# Nanobody mutations against a Leptospira SCP-2 protein

The target is an SCP-2 sterol transfer family protein from Leptospira.

Target sequence: MEADNMINSTILECLTLFQEKVNENPRMKTLLKNWNPIILVESNDLNDKYFLTIKDTRIVDIQNNYSEDINHLIHLRANSENIVSVFSGKLNPANAFLNGTLEVFAQEKDQIKLDAISLVLWGI

Starting nanobody, numbered sequentially along the chain: QVQLQESGGGLVQAGGSLRLSCAASGRTSSINAMGWFRQAPGKEREFVAAILWIVDYTKYVDSVKGRFTISRDNSKNTVYLEMNSLKPEDTAVYYCGALRLLPSLIRIPEGYDYWGQGTQVTVSS

Co-folded model of the target and the binder:
Amino acid sequence: MEADNMINSTILECLTLFQEKVNENPRMKTLLKNWNPIILVESNDLNDKYFLTIKDTRIVDIQNNYSEDINHLIHLRANSENIVSVFSGKLNPANAFLNGTLEVFAQEKDQIKLDAISLVLWGI
Amino acid sequence: QVQLQESGGGLVQAGGSLRLSCAASGRTSSINAMGWFRQAPGKEREFVAAILWIVDYTKYVDSVKGRFTISRDNSKNTVYLEMNSLKPEDTAVYYCGALRLLPSLIRIPEGYDYWGQGTQVTVSS
């Protein structure tokens, strides 16, 4: 119970900090222009789901439930440890994708944009 | 398929300047970043500088900051590397790379899908 709560809180805290870093970065005005996906972040060990809503060049919402009316869905899946590492800038998402520790279900153009966000945020 | 051709290398005295060019041809609309790497004899190919297309973002290795400038032309088919205050340790073959899919690997050779043949830069003391 307590360990599960800490792990879930860690993912949400990590995503909240990620949201802050995205929303404060002026380069996101160009990078996220006219790009309004819902990003599903799924932990395959905890079976948790987090939906990040991107709108107006910002992450405007993070929630653990979402309606079935998602027209532009990007789906990221990994174990909880790797999710935290990727979204805190400790693990390069491209390397994680190439070695299979991060699964990316997205169109090529969306994957390019996701990867560019990581580069702009952390200069990896 | 994209072809990259570097030019502008040569022999220069320490403290001098050179301008490298990399011209891309073929299916260039698929390129999302271009970068310069260099390789000295017996060394691994190392990152020098890169420029991203979809956002105004450039990145440099620390040893060249303030001395080198990467830029691109309006067509986005040619990138340049202006190299000033050159040092003997800048001596290497300089390679241009083009990256299609994974911009977060902009500093890593494995992230680049296309490479030029390289141009030699030699800085004498």

All structures and changes in binding described here are computed predictions, unconfirmed by experiment.

## The CDR3 loop

Problem: The nanobody's Leu101, in CDR3, lies against target Glu108 and Ile112. How does Leu101Asp fare?

Solution: The calculation disfavors it. Aspartate only grazes Ile112, and the salt bridge from nanobody Arg100 to Glu108 disappears. A negative charge probably suits neither its acidic nor its hydrophobic neighbor.

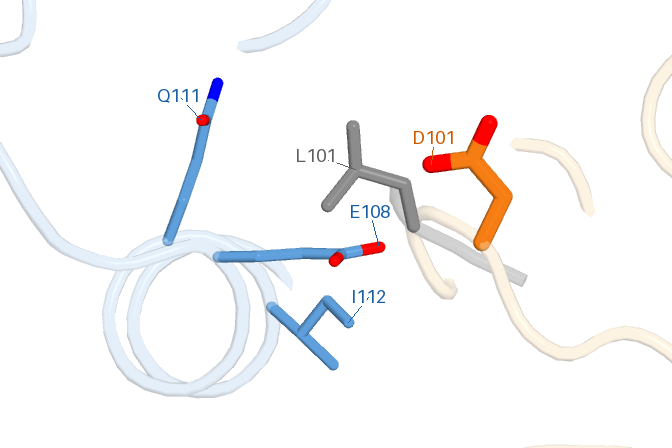
Leu101Asp beside Glu108, Gln111 and Ile112, with the old side chain gray, the new one orange and target residues blue. Only one of the repeated predictions is pictured each time, with dashes for its possible hydrogen bonds; a bond that most other predictions lack is treated as absent in the text.

Problem: Nanobody Ile108 just brushes target Asn95. What does Ile108Gln do?

Solution: It is favored and enters the working design. Glutamine brushes Asn95 just as lightly, so the contacts do not explain the gain.

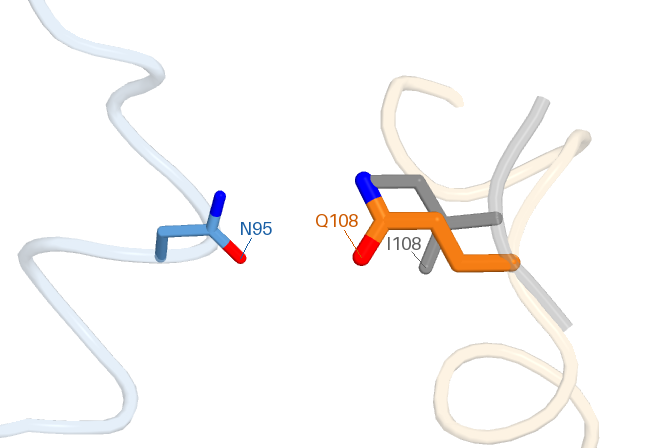
Ile108Gln near target Asn95.

Problem: The side chain of nanobody Ser104 hydrogen-bonds to target Asn92 and Asp115. What follows from Ser104Leu?

Solution: This step is disfavored, so serine stays. Leucine makes backbone hydrogen bonds and touches target Pro93, Asp115, Ser118, Leu119 and Ile124, but that packing apparently cannot replace the hydroxyl's bonds.

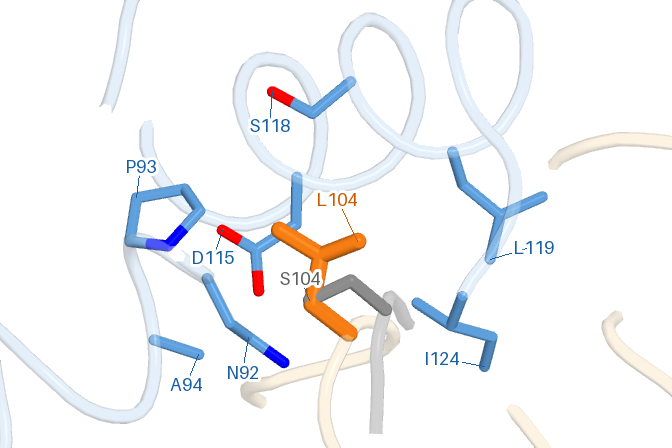
Ser104Leu among target Asn92, Pro93, Asp115 and Leu119.

Problem: Nanobody Leu102 rests on target Ala94, Leu98 and Asp115. How is Leu102Asp judged?

Solution: The calculation strongly disfavors it. No reliable bound arrangement emerges, leaving the new contacts unknown. Burying a carboxylate on a hydrophobic patch beside Asp115 is likely costly.

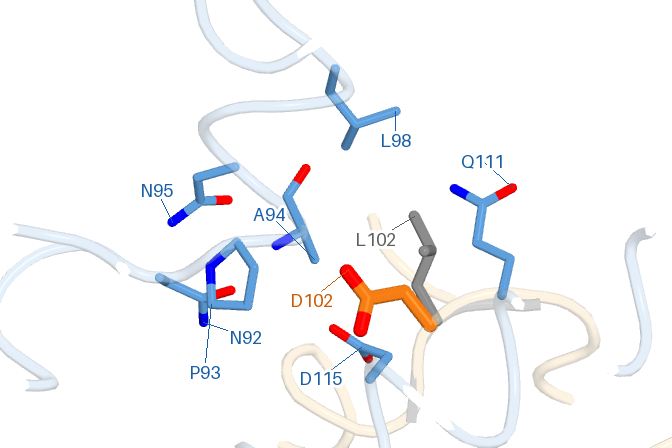
Leu102Asp, laid onto the earlier design's pose, near target Ala94, Leu98 and Asp115.

Problem: Starting from the same leucine, what does Leu102Phe do?

Solution: Strongly favored, it joins the working design. The ring keeps leucine's partners and adds target Phe97, probably filling the hydrophobic patch more completely. In CDR2, Val55 gains contact with target Arg27 and Thr30, and Tyr57 with Val120.

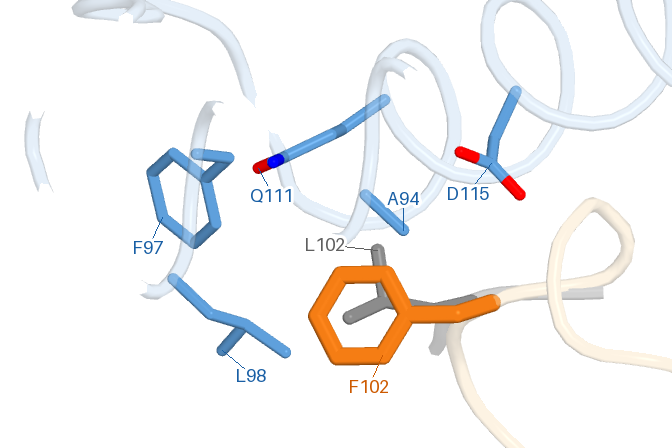
Leu102Phe against target Ala94, Phe97, Leu98 and Asp115.

## CDR2 and CDR3 along the target's helices

Problem: Nanobody Tyr57 lies against target Arg27, Leu119 and Val120 and hydrogen-bonds to the Leu119 backbone. What about Tyr57Asn?

Solution: It is heavily disfavored. Asparagine offers only a hydrogen bond to Arg27, and nanobody Val55 and Asp56 lose their hold on that residue. The ring seems to brace CDR2 across the helices.

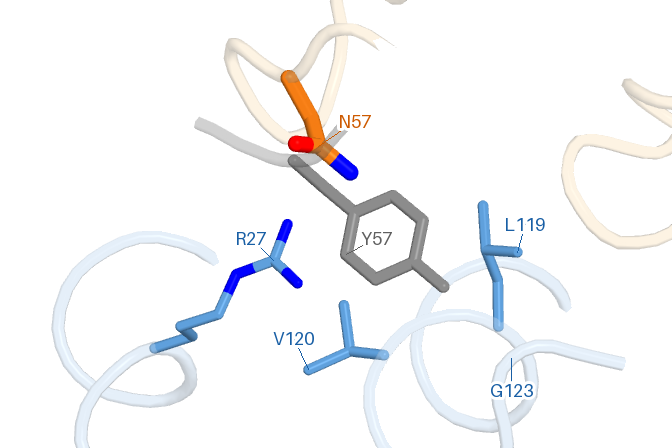
Tyr57Asn near target Arg27, Leu119 and Val120.

Problem: Nanobody Phe102 covers target Ala94, Phe97, Leu98 and Asp115. How does Phe102Asn compare?

Solution: The calculation disfavors it, and phenylalanine remains. Asparagine touches only Ala94, suggesting that even an uncharged polar group serves this patch poorly.

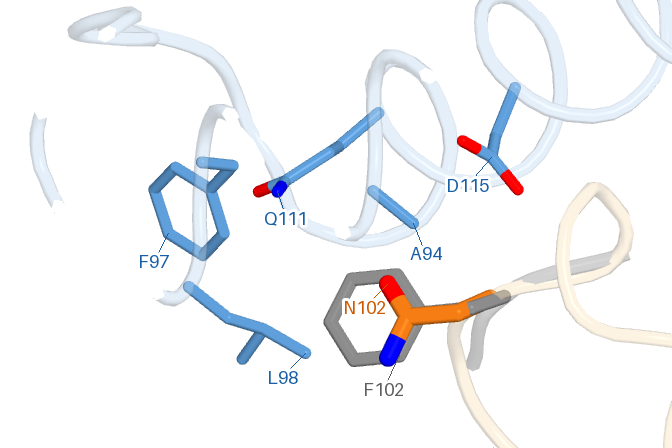
Phe102Asn beside target Ala94, Phe97 and Leu98.

Problem: Nanobody Leu105 contacts target Ala94. What is the effect of Leu105Tyr?

Solution: The prediction is essentially unchanged, so leucine is kept. Tyrosine adds packing on target Asn95 and Leu98 and hydrogen bonds to Asn95. Nanobody Ser104, however, loses its backbone bond to target Asn92 and its contact with Pro93, which may cancel the gain.

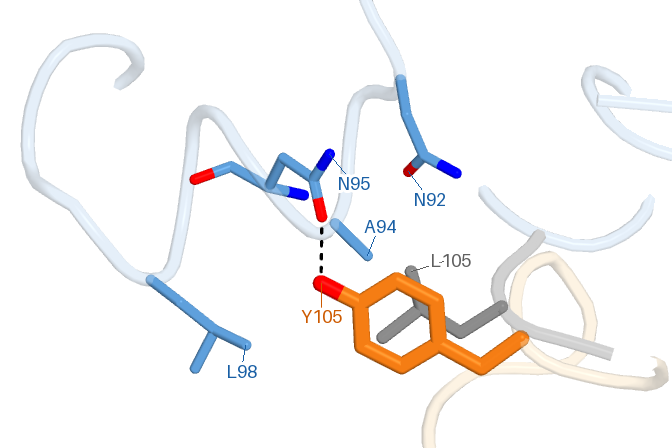
Leu105Tyr beside target Ala94, Asn95 and Leu98.

Problem: Nanobody Val55 touches target Arg27 and Thr30, while Ser104 bonds to Asn92 and Asp115. How does Val55Ile/Ser104Arg fare?

Solution: The pair is disfavored. Ile55 shifts to target Leu31 and Val120. Arg104 bonds to target Ser118 but keeps only the backbone bond to Asp115 from serine's network. That loss may matter, though the mutations' effects cannot be separated.

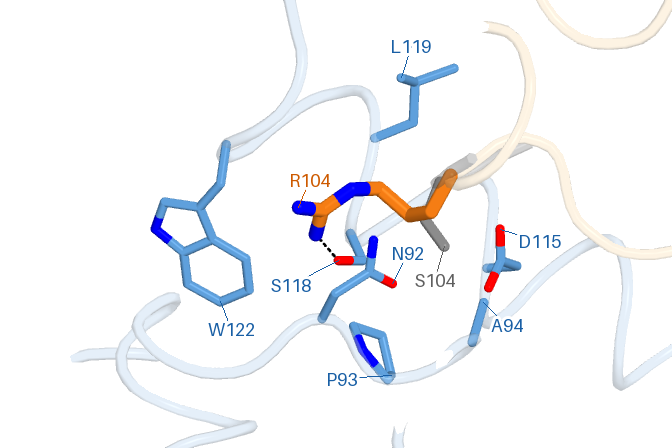
Ser104Arg among target Asn92, Asp115, Ser118 and Leu119.

Problem: With Ser104 again bonded to target Asn92 and Asp115, what does Ser104Gln alone do?

Solution: The calculation comes out strongly against it. Glutamine keeps the backbone bond to Asp115, but its side chain bonds to target Ser118 instead of serine's partners. Polarity alone seems insufficient without serine's short reach.

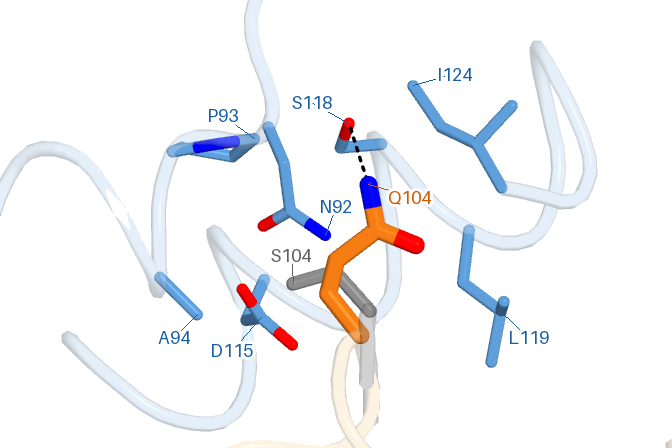
Ser104Gln among target Asn92, Asp115 and Ser118.

Problem: Nanobody Ile54 touches target Leu31 and Ala116, and the Asp56 backbone bonds to Arg27. What comes of Ile54Phe/Asp56Asn?

Solution: The pair is about neutral and is not adopted. Phe54 adds target Ile112 to the same contacts. Asn56 keeps the Arg27 bond, as expected for one made through the backbone.

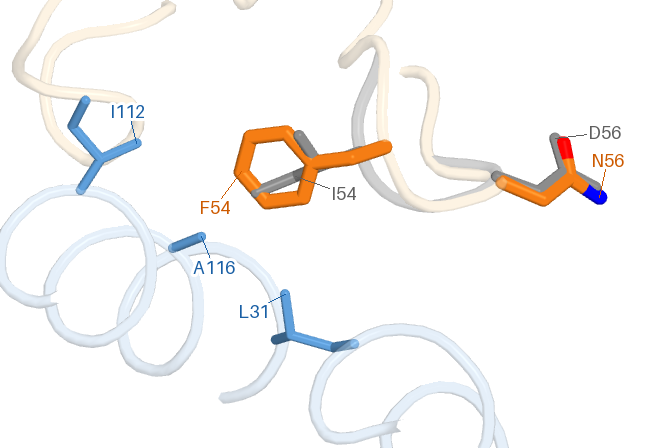
Ile54Phe/Asp56Asn, with target Leu31, Ile112 and Ala116.

## CDR3 from residue 101 to 107

Problem: Nanobody Pro103 sits on target Ile112, Asp115 and Ala116. How is Pro103His judged?

Solution: It is disfavored. Histidine bonds to the Ile112 backbone and, through its own backbone, to Asp115, while nanobody Phe102 loses contact with Asp115. The contacts give no clear cause, though a polar ring may fit poorly beside target Ala116 and Leu119.

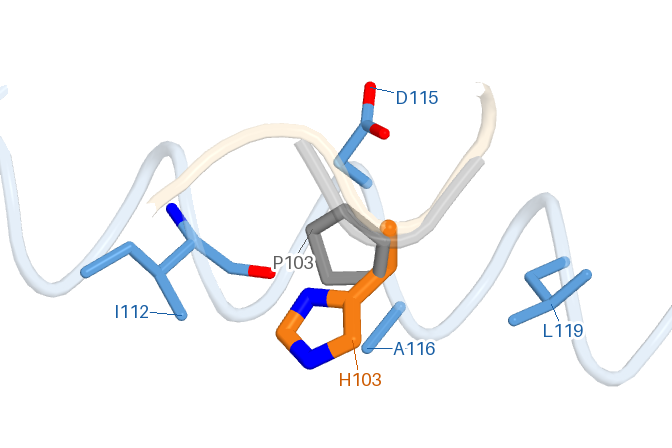
Pro103His near target Ile112, Asp115, Ala116 and Leu119.

Problem: Nanobody Leu101 contacts target Glu108 and Ile112, and Ser104 bonds to Asn92 and Asp115. What does Leu101Lys/Ser104Ile do?

Solution: The calculation strongly disfavors this step. Lysine barely reaches the surface and forms no salt bridge. Isoleucine packs widely but lacks the hydroxyl. Either change could be responsible.

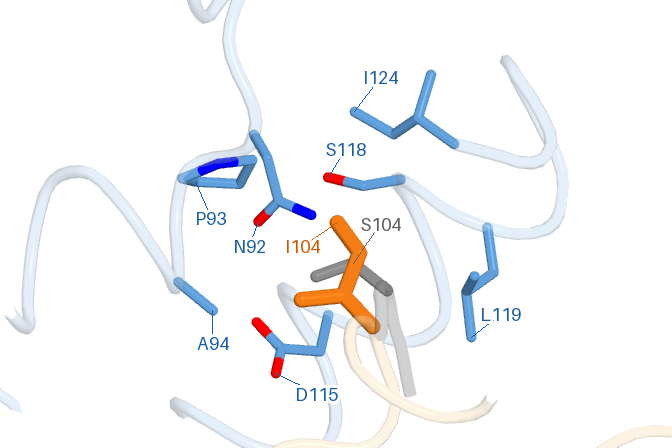
Ser104Ile among target Asn92, Pro93, Asp115 and Leu119.

Problem: Nanobody Leu101 meets target Glu108 and Ile112, and Leu105 meets Ala94. What about Leu101Phe/Leu105Val?

Solution: Together they are heavily disfavored. Phe101 touches only Glu108, and the shorter Val105 merely skims Ala94 and its surroundings. Packing thins at both sites, so neither can be singled out.

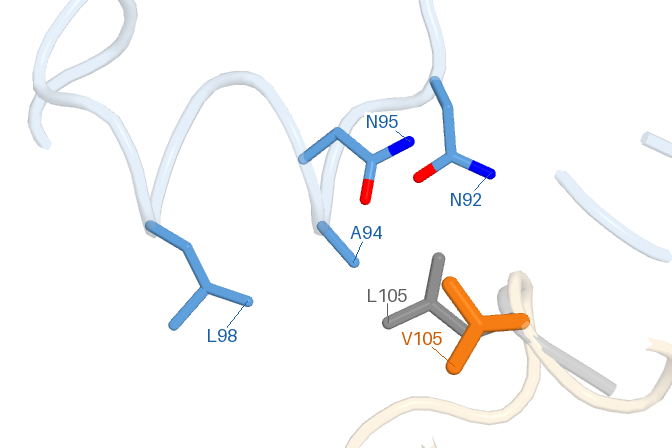
Leu105Val near target Asn92, Ala94 and Asn95.

Problem: With Leu105 still resting on target Ala94, how does Leu105Ile fare?

Solution: It is strongly disfavored. Isoleucine keeps the Ala94 contact, yet nanobody Val55 and Tyr57 lose target Arg27, and Val55 also loses Thr30. Branching next to the backbone, shared with valine, may alter the loop and shift the whole nanobody.

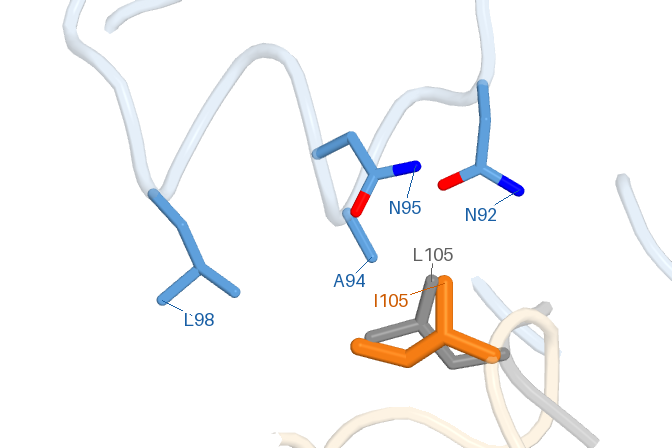
Leu105Ile beside target Ala94, Asn95 and Leu98.

Problem: Nanobody Arg107 hydrogen-bonds to the backbone of target Gly123 and Ile124. What does Arg107Tyr change?

Solution: The calculation sees little difference, and arginine stays. Tyrosine keeps the Gly123 bond and lies against target Leu119, Gly123 and Ile124, perhaps making up for the lost Ile124 bond.

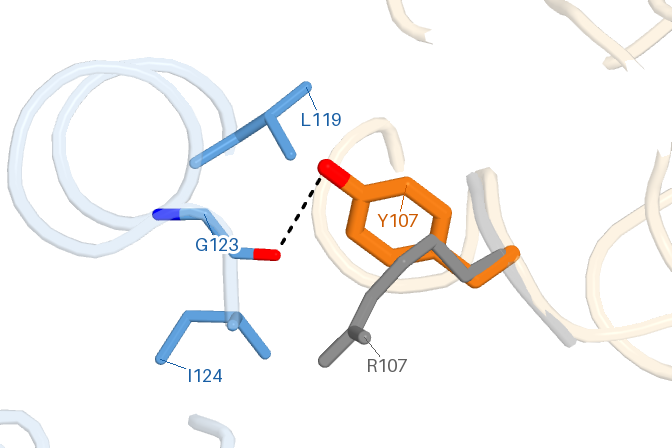
Arg107Tyr beside target Leu119, Gly123 and Ile124.

Problem: Nanobody Leu101 touches target Glu108 and Ile112, and Pro103 touches Ile112, Asp115 and Ala116. How does Leu101Phe/Pro103Leu fare?

Solution: The pair is favored and becomes part of the working design. Phe101 spans target Glu108, Gln111 and Ile112. Leu103 rests on Asp115 and Ala116 and bonds to Asp115 through a backbone NH that proline lacks, while nanobody Ser104 gains a bond to the target Ala94 backbone. His103 made those bonds too, so hydrophobic fit may be the difference, but neither mutation is tested alone.

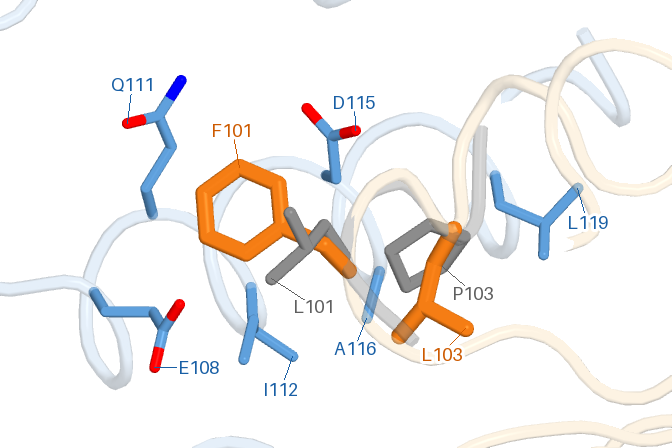
Leu101Phe/Pro103Leu along target Glu108, Gln111, Ile112, Asp115 and Ala116.

Problem: Nanobody Phe101 covers target Glu108, Gln111 and Ile112, and Leu105 touches Ala94. What follows from Phe101Asn/Leu105Phe?

Solution: The calculation strongly disfavors the pair. Asn101 trades its packing for a hydrogen bond to Glu108. Phe105 adds target Asn95 and Leu98, but nanobody Ser104 loses bonds to Asn92, Ala94 and Asp115. Both lost packing and a disturbed serine are plausible causes.

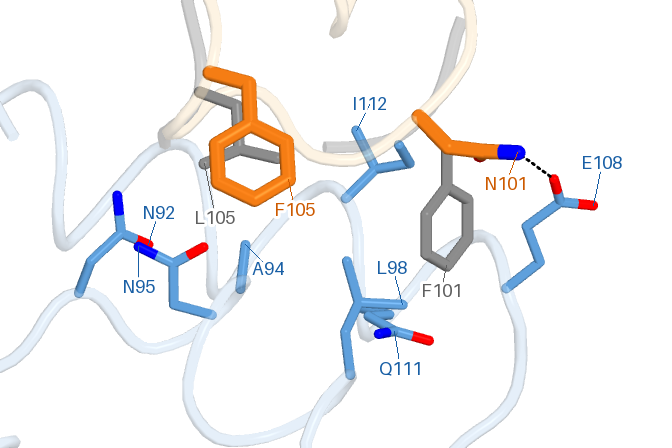
Phe101Asn/Leu105Phe, with target Ala94, Asn95, Leu98, Glu108 and Ile112.

## The whole interface

The best design carries Leu101Phe/Leu102Phe/Pro103Leu/Ile108Gln. The calculation strongly favors it over the start and models its interface with confidence.

Final sequence: QVQLQESGGGLVQAGGSLRLSCAASGRTSSINAMGWFRQAPGKEREFVAAILWIVDYTKYVDSVKGRFTISRDNSKNTVYLEMNSLKPEDTAVYYCGALRFFLSLIRQPEGYDYWGQGTQVTVSS

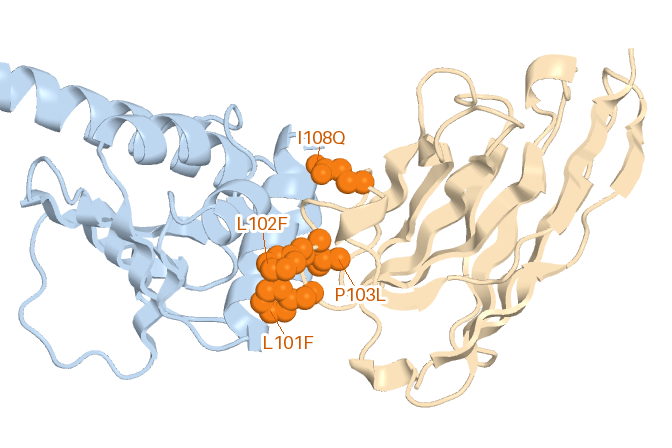
The final complex, with the target pale blue, the nanobody pale orange and side chains that differ from the start as orange spheres.

The predictions favor a hydrophobic run in CDR3 followed by a small polar anchor. Nanobody position 102 does best with phenylalanine on target Ala94, Phe97 and Leu98. Phe101 and Leu103 are favored as a pair along the helix from target Glu108 to Ala116. Position 104 prefers serine, bonded to target Asn92 and Asp115, and position 105 takes leucine or tyrosine over Ala94. In CDR2, Tyr57 bridges target Arg27, Leu119 and Val120. Glutamine is favored at nanobody position 108 for unclear reasons, while 54, 56 and 107 tolerate the changes tried.

The predictions argue against charged or small polar residues at nanobody positions 101 and 102, histidine at 103, larger side chains at 104, branching next to the backbone at 105, and shrinking Tyr57 to asparagine. Extra contacts tend not to help when they displace the hydrogen bonds of Ser104.